A lysine gives this site its character. It sits on a helix of the target, a TusE/DsrC/DsvC family sulfur relay protein from Pseudomonadota, with arginines and a valine close by. Another helical stretch adds a group of leucines and a glutamate, and a loop rich in charged residues borders them. A binder here must satisfy positive charge and cover greasy surface at once. The binder is a nanobody, a single antibody domain that makes contact mainly through three loops, CDR1, CDR2 and CDR3. Every structure and every binding effect described here is computed; none has been measured in a laboratory.

Target sequence: MARRDRIPPDSGGARTMRQDDIREVLHEAEDPEDRGLLARLNEVEECDSDEMCRRAAEDGLELTDEHLEVLCFLRKHYVRHGPARSATELTRLLSRQFAERGGRRYLYNLFPRGPILQASWIAGVPLPEGTVDLSFGSVH

Starting nanobody sequence: QVQLVETGGGLVQPGGSLRLSCTASGFTFSSDFMTWYRQAPGKQRELVAVITTDDGITNYTDSVRGRFTISRDNTKNMVYLQMNSLKPEDTAVYYCNVLFNSSWGQGTQVTVSS

The two are predicted to dock like this:
């Protein structure tokens, strides 16, 4: 009768308790709901398209579709993941994301004052910790 | 030019449910986020919910958490807001939007009357 070991098909019976436990723990600790997500989205949206254009113009840049692609990536990454751990990590991320367009050389052609410093400012995202900024942003 | 069309609003009693729909087109930037906002009479527009389009990470403002569910249909480029356990304070015009867009649709009115 009892057959064999186990049975329960659909619900994740006793044999799958471990997976259910893991999901509940992850649900509590790393729920797909990220409470910082809305706050970071609000922060980024305070720097709207008009403000990005104004910031770019202060540096003599006219934003092209190529610029906007990079700025959009930075804003999305920040909203989704929060500030990067370091300028090095963010540089690597950008270079990898845009490798087929030329990587770091491409990014410096778009943002001559530095793709981390200049693009982050224009995009309205905070600089990574430890980033040296002529405007003192790295202190905070 | 981004075009946003919200539908699904209506009049409902407290405790009822509505499902809002949003179609977004004409993007000038790649959109990885879809959002719902609402604006009650005399108040500023506020964020209600957000979803990331590629892996479905969501967040909600505290006043709707547990009652509202945002979702997306990638095949139709649509976003939905399932609103359950509606309360009079949920009465507002609801808008959807995408990141980087300063243009708004007409919205859809949700009225929860006691």
């Amino acid at each position: 009768m009892a057959r064999r070991d186990r049975i329960p098909p659909d619900s994740g019976g006793a044999r799958t308790m471990r997976q259910d436990d893991i999901r509940e723990v992850l649900h509590e600790a790393e729920d797909p709901e990220d409470r910082g997500l809305l706050a970071r989205l609000n922060e980024v949206e305070e720097c709207d398209s008009d403000e990005m254009c104004r910031r770019a113009a202060e540096d003599g840049l006219e934003l092209t579709d190529e610029h906007l692609e990079v700025l959009c990536f930075l804003r999305k990454h920040y909203v989704r993941h929060g500030p990067a751990r370091s300028a090095t990590e963010l540089t690597r991320l950008l270079s990898r994301q845009f490798a087929e367009r030329g990587g770091r050389r491409y990014l410096y052609n778009l943002f001559p004052r530095g793709p981390i410093l200049q693009a982050s400012w224009i995009a309205g995202v905070p600089l990574p910790e430890g980033t040296v900024d002529l405007s003192f942003g790295s202190v905070h | 030019q981004v075009q946003l069309v919200e539908t699904g609003g209506g009049l409902v009693q407290p405790g009822g449910s509505l499902r809002l729909s949003c179609t977004a087109s004409g993007f000038t930037f790649s959109s990885d986020f879809m959002t719902w906002y609402r604006q009650a009479p005399g108040k500023q527009r506020e964020l209600v919910a957000v979803i990331t389009t590629d892996d479905g990470i969501t967040n909600y403002t505290d006043s709707v958490r547990g009652r509202f569910t945002i979702s997306r249909d990638n095949t139709k480029n649509m976003v939905y807001l399932q609103m359950n356990s509606l309360k009079p304070e949920d009465t507002a015009v609801y808008y959807c939007n995408v990141l980087f867009n300063s243009s708004w649709g007409q919205g859809t009115q949700v009225t929860v009357s006691s």

Numbering runs sequentially along each chain as shown. The distinctive lysine is the target's K76. In the starting design, the binder's D32, in CDR1, forms a salt bridge with it, and F33 lies against K76 and V79. In CDR2, V50 covers the target's L37, L38 and L41, D55 pairs with R80, and the side chain of N59 hydrogen-bonds to the backbone of D34 and R35. In CDR3, L99 touches E45, while F100 reaches M52, C72 and R75. This design is the first parent.

The first mutant carries N59L, in CDR2. Predicted binding is greatly reduced, and the parent stays. N59 holds the backbone of the target's D34 and R35 through its side chain and also covers L37 and L38. For L59 the model finds no trustworthy placement. Leucine suits the target's leucines but cannot hydrogen-bond through its side chain, which probably explains the loss.

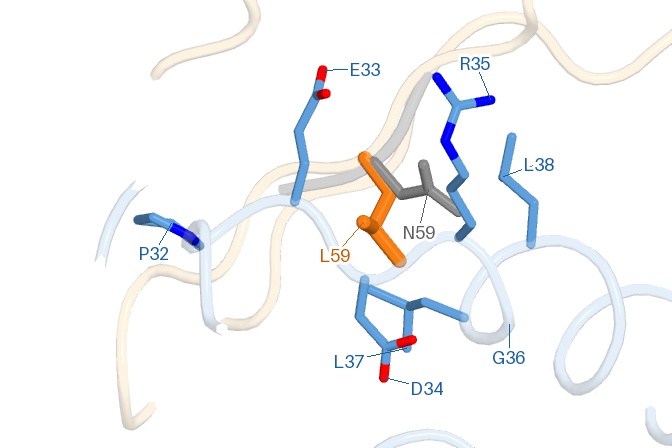
N59L, with the old side chain in gray, the new one in orange and target residues P32, E33, D34, R35, G36, L37 and L38 in blue, laid onto the parent's pose. In every panel, a dashed line is a polar contact in that particular model; the text follows the consensus of the predictions, so the two can differ.

The double mutant F33D and T35Y changes two CDR1 positions. It is predicted to be strongly deleterious, so the parent is kept. F33 rests against K76 and V79 of the target, whereas T35 only grazes L41. Neither replacement can be placed reliably. Aspartate could attract K76 but is a poor match for V79, a likely part of the problem, though the two mutations are not separated.

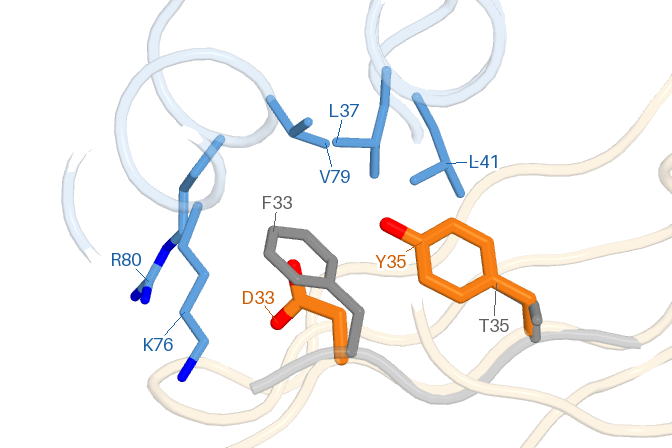
F33D and T35Y laid onto the parent's pose, with target residues L37, L41, K76, V79 and R80.

D32H replaces the acid at the CDR1 position that pairs with K76. Predicted binding is reduced, and the parent remains in place. D32 both touches the target's lysine and forms a salt bridge with it; H32 keeps no lasting contact with the target. Histidine carries no negative charge to offer a lysine, which is the simplest reading of the loss.

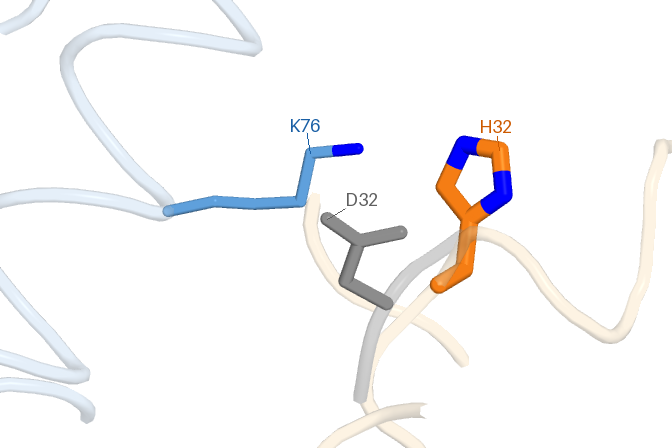
D32H beside target residue K76.

D54R and N59L are combined in CDR2. The pair is predicted to be deleterious and is not carried forward. D54 comes only marginally near the target's R80, while N59 makes the hydrogen bonds to D34 and R35 already described. The model gives neither new side chain a dependable position. The loss of N59's polar group is again a reasonable suspect; the part played by R54 cannot be told from this pair.

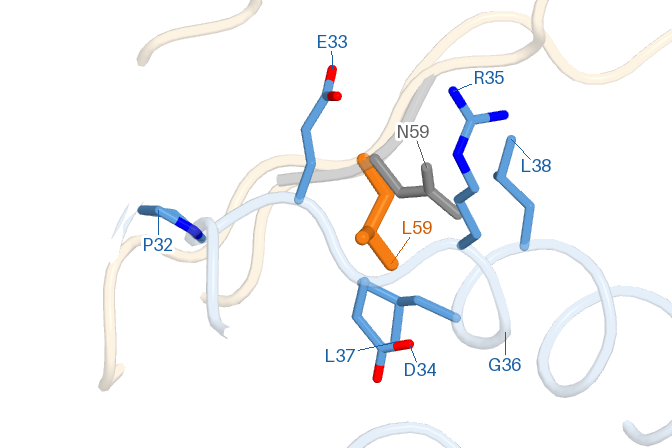
N59L from the D54R and N59L mutant, laid onto the parent's pose, with target residues P32, E33, D34, R35, G36, L37 and L38.

T58H and N59W alter neighboring residues in CDR2. Predicted binding falls sharply, and the parent is unchanged. T58 has only a marginal contact with the target's L37, so N59 is the more engaged of the two. The modelled positions of H58 and W59 are too uncertain to interpret. Tryptophan is far bulkier than asparagine, and crowding near D34 and R35 is a plausible cause, but the mutations are not isolated.

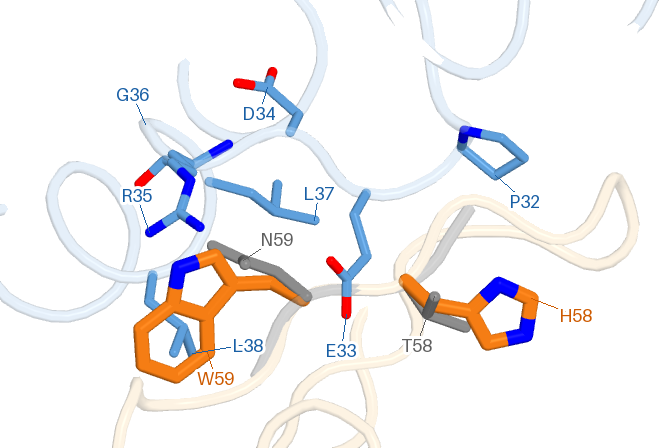
T58H and N59W laid onto the parent's pose, with target residues P32, E33, D34, R35, G36, L37 and L38.

D32E lengthens the acidic side chain facing K76. Predicted binding is improved, and this mutant becomes the parent. E32 retains the salt bridge with the target's lysine but not the closer packing of D32. The pose shifts, and the binder's I57, in CDR2, now lies against R80. Glutamate keeps the negative charge on a longer side chain, which may let the loop settle better while the charge pair survives.

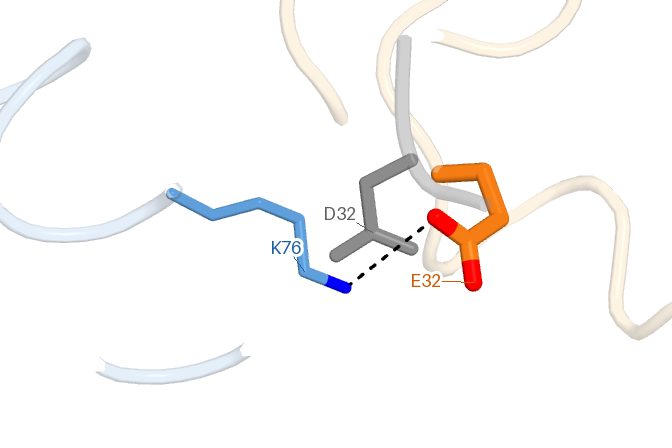
D32E beside target residue K76.

F33L exchanges an aromatic CDR1 side chain for a smaller aliphatic one. The mutation is predicted to be strongly deleterious in this parent, which is retained. F33 now touches the target's K76, V79 and R80; L33 keeps the first two but loses R80. The binder's T52 and I57 also lose R80, and F100 trades V44 for C72. Leucine's smaller size may leave this version of the interface less well filled.

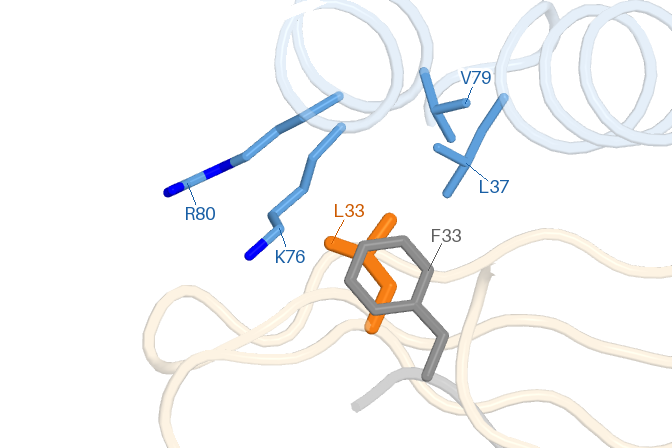
F33L with target residues L37, K76, V79 and R80.

F33M and F100L replace an aromatic residue in CDR1 and another in CDR3. Predicted binding is reduced; the parent is not replaced. M33 still meets the target's K76 and V79 but not R80. F100 had covered V44, E45 and R75, whereas L100 lies against M52, C72 and R75. The loss of both aromatic rings may weaken the cover over this surface, but the pair does not show which one matters more.

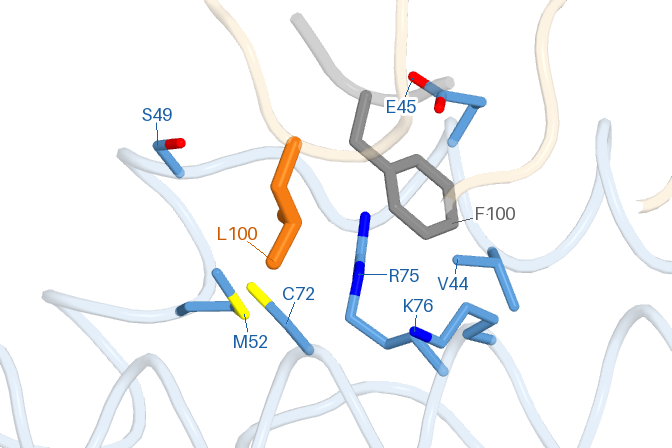
F100L from the F33M and F100L mutant, with target residues V44, E45, S49, M52, C72, R75 and K76.

F33L and L99A together trim CDR1 and CDR3. Predicted binding is improved, and the double mutant becomes the parent. L33 now contacts the target's K76, V79 and R80, just as F33 did. L99 had rested against L41; A99 merely skims L41 and E45, while its neighbor F100 gains contact with L41. Since F33L alone is predicted to be harmful, its value here depends on the company of L99A. The small alanine may make room for F100, though L99A by itself is untested.

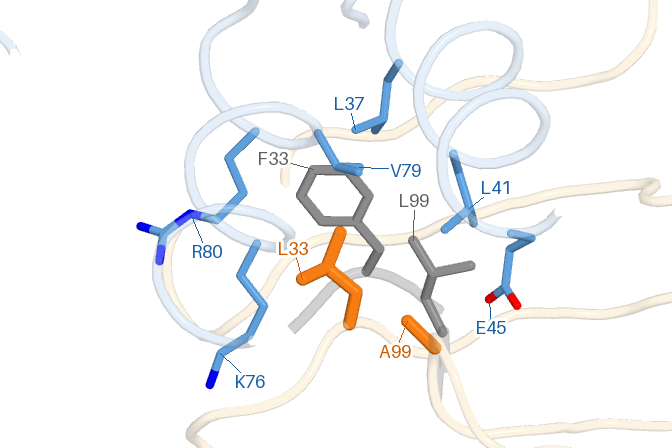
F33L and L99A with target residues L37, L41, E45, K76, V79 and R80.

I57F and F100N change CDR2 and CDR3. The pair is predicted to be deleterious, and the parent stands. I57 had touched the target's P32 and D34; F57 touches A29 and P32. F100 had lain across L41, V44, E45, R75, K76 and V79, with its backbone hydrogen-bonded to E45. N100 ends up in a different pose, only skirting Q19, D20, D21 and R23. Asparagine is small and polar, a weak substitute for phenylalanine over nonpolar surface, but I57F may contribute as well.

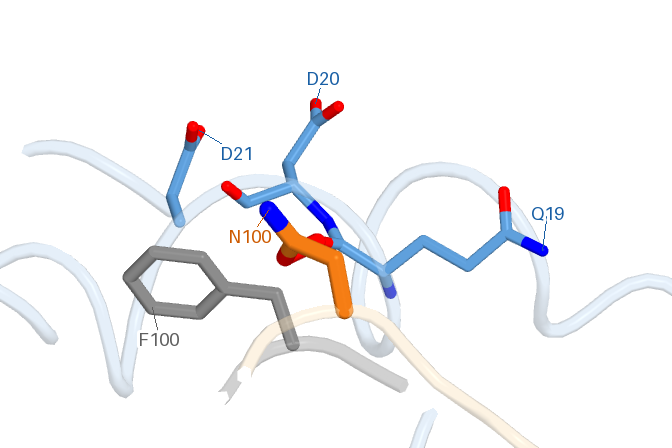
F100N from the I57F and F100N mutant, with the old binder laid onto the new pose and target residues Q19, D20 and D21.

S31N and F100Y are introduced together, in CDR1 and CDR3. Predicted binding drops heavily, so neither mutation is kept. The backbone of S31 had hydrogen-bonded to the target's K76; N31 has only a slight contact there. Y100 still covers L41, V44, R75 and K76 but loses V79 and E45, including the backbone hydrogen bond to E45. The binder's Y37 does gain a hydrogen bond to E45. Tyrosine's added polar group may disturb a mostly nonpolar fit, though S31N could be equally responsible.

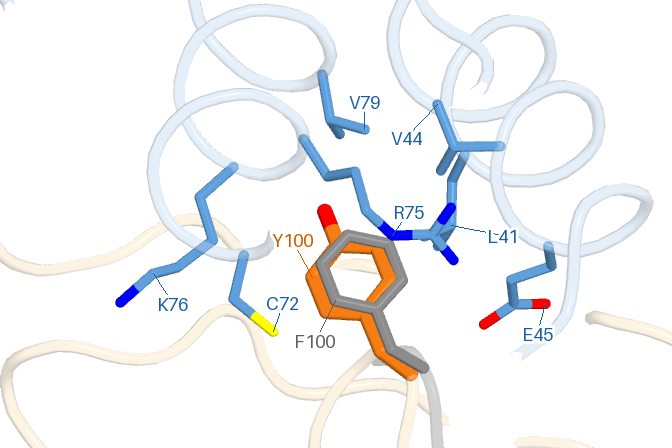
F100Y from the S31N and F100Y mutant, with target residues L41, V44, E45, C72, R75, K76 and V79.

T52L puts a larger, nonpolar side chain in the middle of CDR2. It is predicted to be strongly deleterious, and the parent is retained. T52 touches the target's L37 and R80; L52 keeps only R80. The pose shifts, V50 loses L37, I57 loses D34, and the backbone pairing between the binder's T58 and D34 disappears. Leucine's extra bulk may push CDR2 out of register with its neighbors.

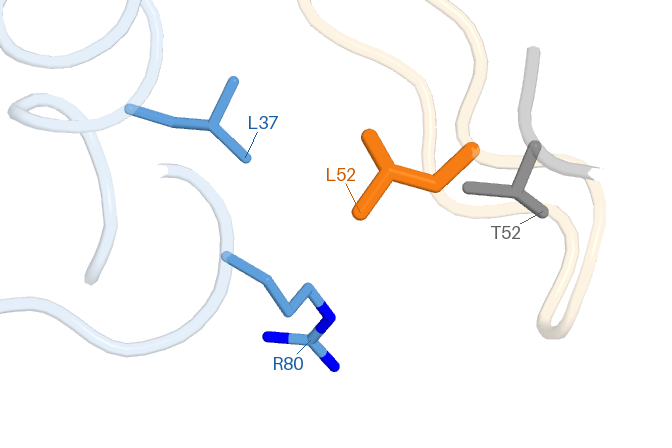
T52L with target residues L37 and R80.

D55G removes an acidic side chain from CDR2. Predicted binding is greatly reduced, and the parent is unaltered. D55 forms a salt bridge with the target's R80. Glycine has no side chain with which to replace it, and the model no longer places this residue with confidence. Losing the negative charge opposite an arginine is the likely cause.

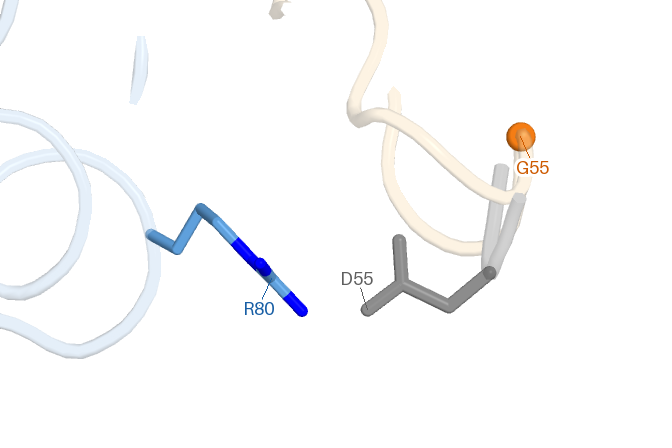
D55G laid onto the parent's pose, with target residue R80.

L33E and T53S alter CDR1 and CDR2. The pair is predicted to be strongly deleterious and is set aside. L33 lies against the target's K76, V79 and R80, while T53 hardly meets R80. Neither new residue has a credible modelled position. Glutamate could attract the basic residues, but a charged group is a poor partner for V79; that may outweigh the attraction, with the effect of T53S unresolved.

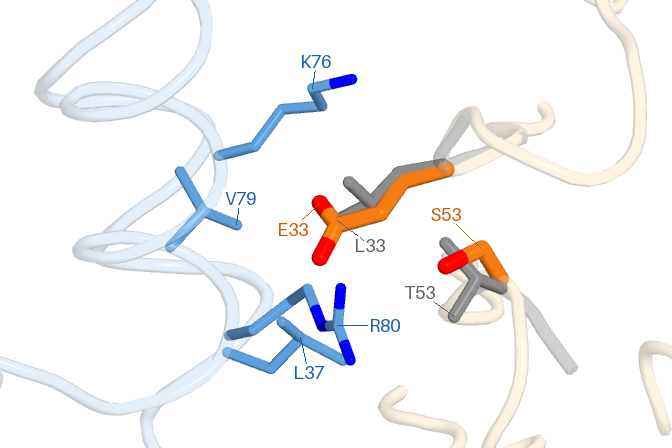
L33E and T53S laid onto the parent's pose, with target residues L37, K76, V79 and R80.

T58F and N59V place two nonpolar side chains at the edge of CDR2. Predicted binding is much reduced, and the parent persists. T58 had paired through its backbone with the target's D34; F58 pairs with P32 instead and also packs against it. V59 still touches D34, L37 and L38 but loses the side-chain hydrogen bonds to the backbone of D34 and R35. Valine cannot make such bonds, a likely contributor, although F58 changes the same region.

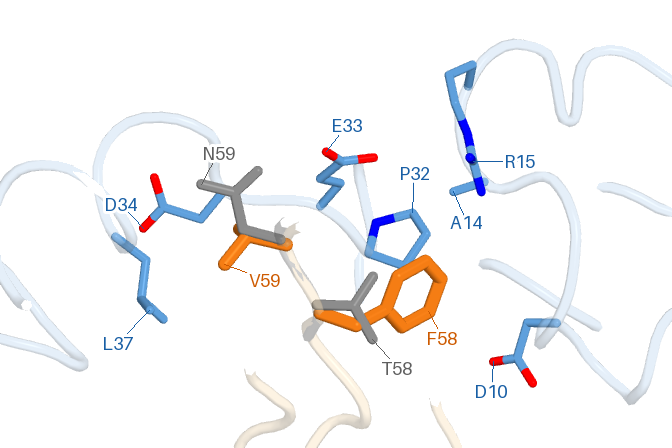
T58F and N59V, with the old binder laid onto the new pose and target residues D10, A14, R15, P32, E33, D34 and L37.

S31I and E32Q sit side by side in CDR1. Together they are predicted to be strongly deleterious, and the parent is kept. S31 had bonded to the target's K76 through its backbone, and E32 through a salt bridge. I31 and Q32 hold no stable contact with the target, and CDR2 also loses its links to L37 and D34. Glutamine is polar but uncharged, so the missing salt bridge is a natural suspect; S31I may share the blame.

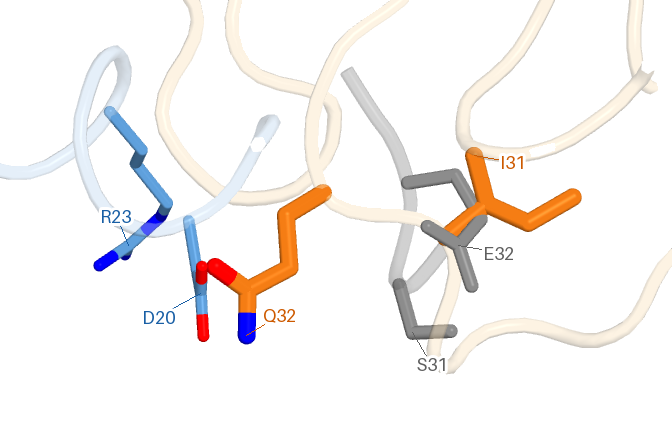
S31I and E32Q, with the old binder laid onto the new pose and target residues D20 and R23.

T58M and N59S change the same CDR2 neighbors with another pair of side chains. Predicted binding is improved, and this mutant becomes the parent. M58 pairs through its backbone with the target's P32 and D34, and also rests against P32. The side chain of S59 hydrogen-bonds to the backbone of D34, R35 and L38 while still touching L37 and L38. The binder's R65 now lies against E33 and R35. Serine is small yet polar, which may preserve the bonding without crowding; the share due to M58 is not separable.

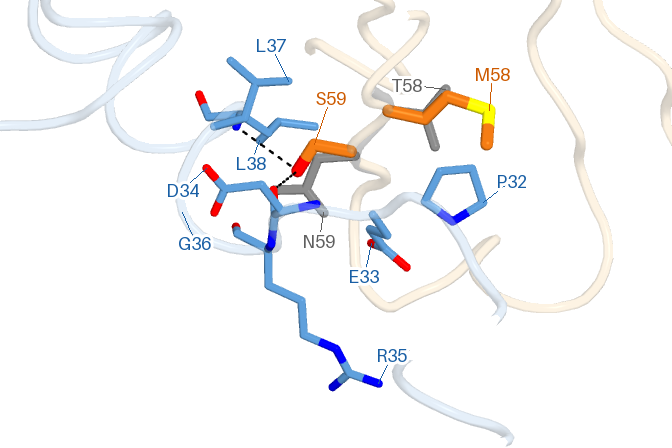
T58M and N59S with target residues P32, E33, D34, R35, G36, L37 and L38.

This last mutant is the best design overall, combining D32E, F33L, T58M, N59S and L99A. Its predicted binding is greatly improved over the starting nanobody, and its modelled interface is confident.

Final nanobody sequence: QVQLVETGGGLVQPGGSLRLSCTASGFTFSSELMTWYRQAPGKQRELVAVITTDDGIMSYTDSVRGRFTISRDNTKNMVYLQMNSLKPEDTAVYYCNVAFNSSWGQGTQVTVSS

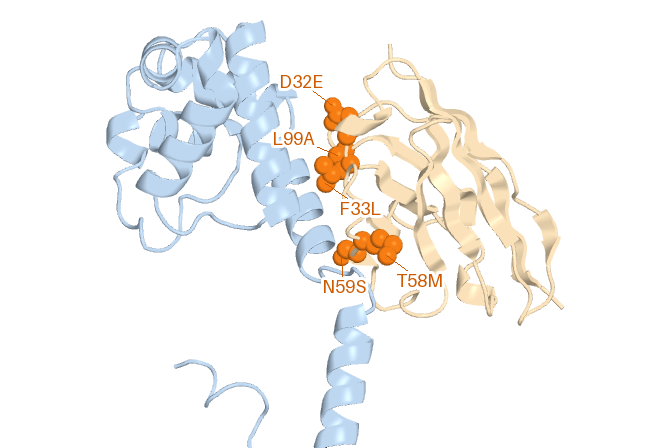
The whole final complex, with the target in pale blue, the binder in pale orange and the side chains that differ from the start as orange spheres.

What this target wants, as far as the predictions favor anything, is acid opposite its basic residues, nonpolar cover over its helices and small polar groups along its loop. Position 32 should carry a negative charge for K76: aspartate serves, glutamate is favored, and histidine is not. Position 55 should keep its aspartate for R80, since glycine is predicted to be costly.

Position 33 calls for a nonpolar side chain against K76 and V79. Leucine is favored there only alongside alanine at 99, and the pairs that put an acid at 33 fare badly. Phenylalanine at 100 spans L41, V44, E45, R75 and K76 in the final model. Leucine, asparagine and tyrosine there all appear in weaker mutants, but always with a second mutation, so the preference is suggestive rather than proven.

Position 59 favors a compact side chain that can hydrogen-bond to the loop backbone at D34 and R35. Asparagine and serine do this; leucine alone is strongly unfavorable, and valine and tryptophan fail in pairs. Methionine at 58 is acceptable beside serine, while threonine at 52 is better left alone than enlarged to leucine. V50 and L47, never varied, cover the leucines in the final model. The main things to avoid are losing the acids that face K76 and R80, and trading the polar group at 59 for grease or bulk.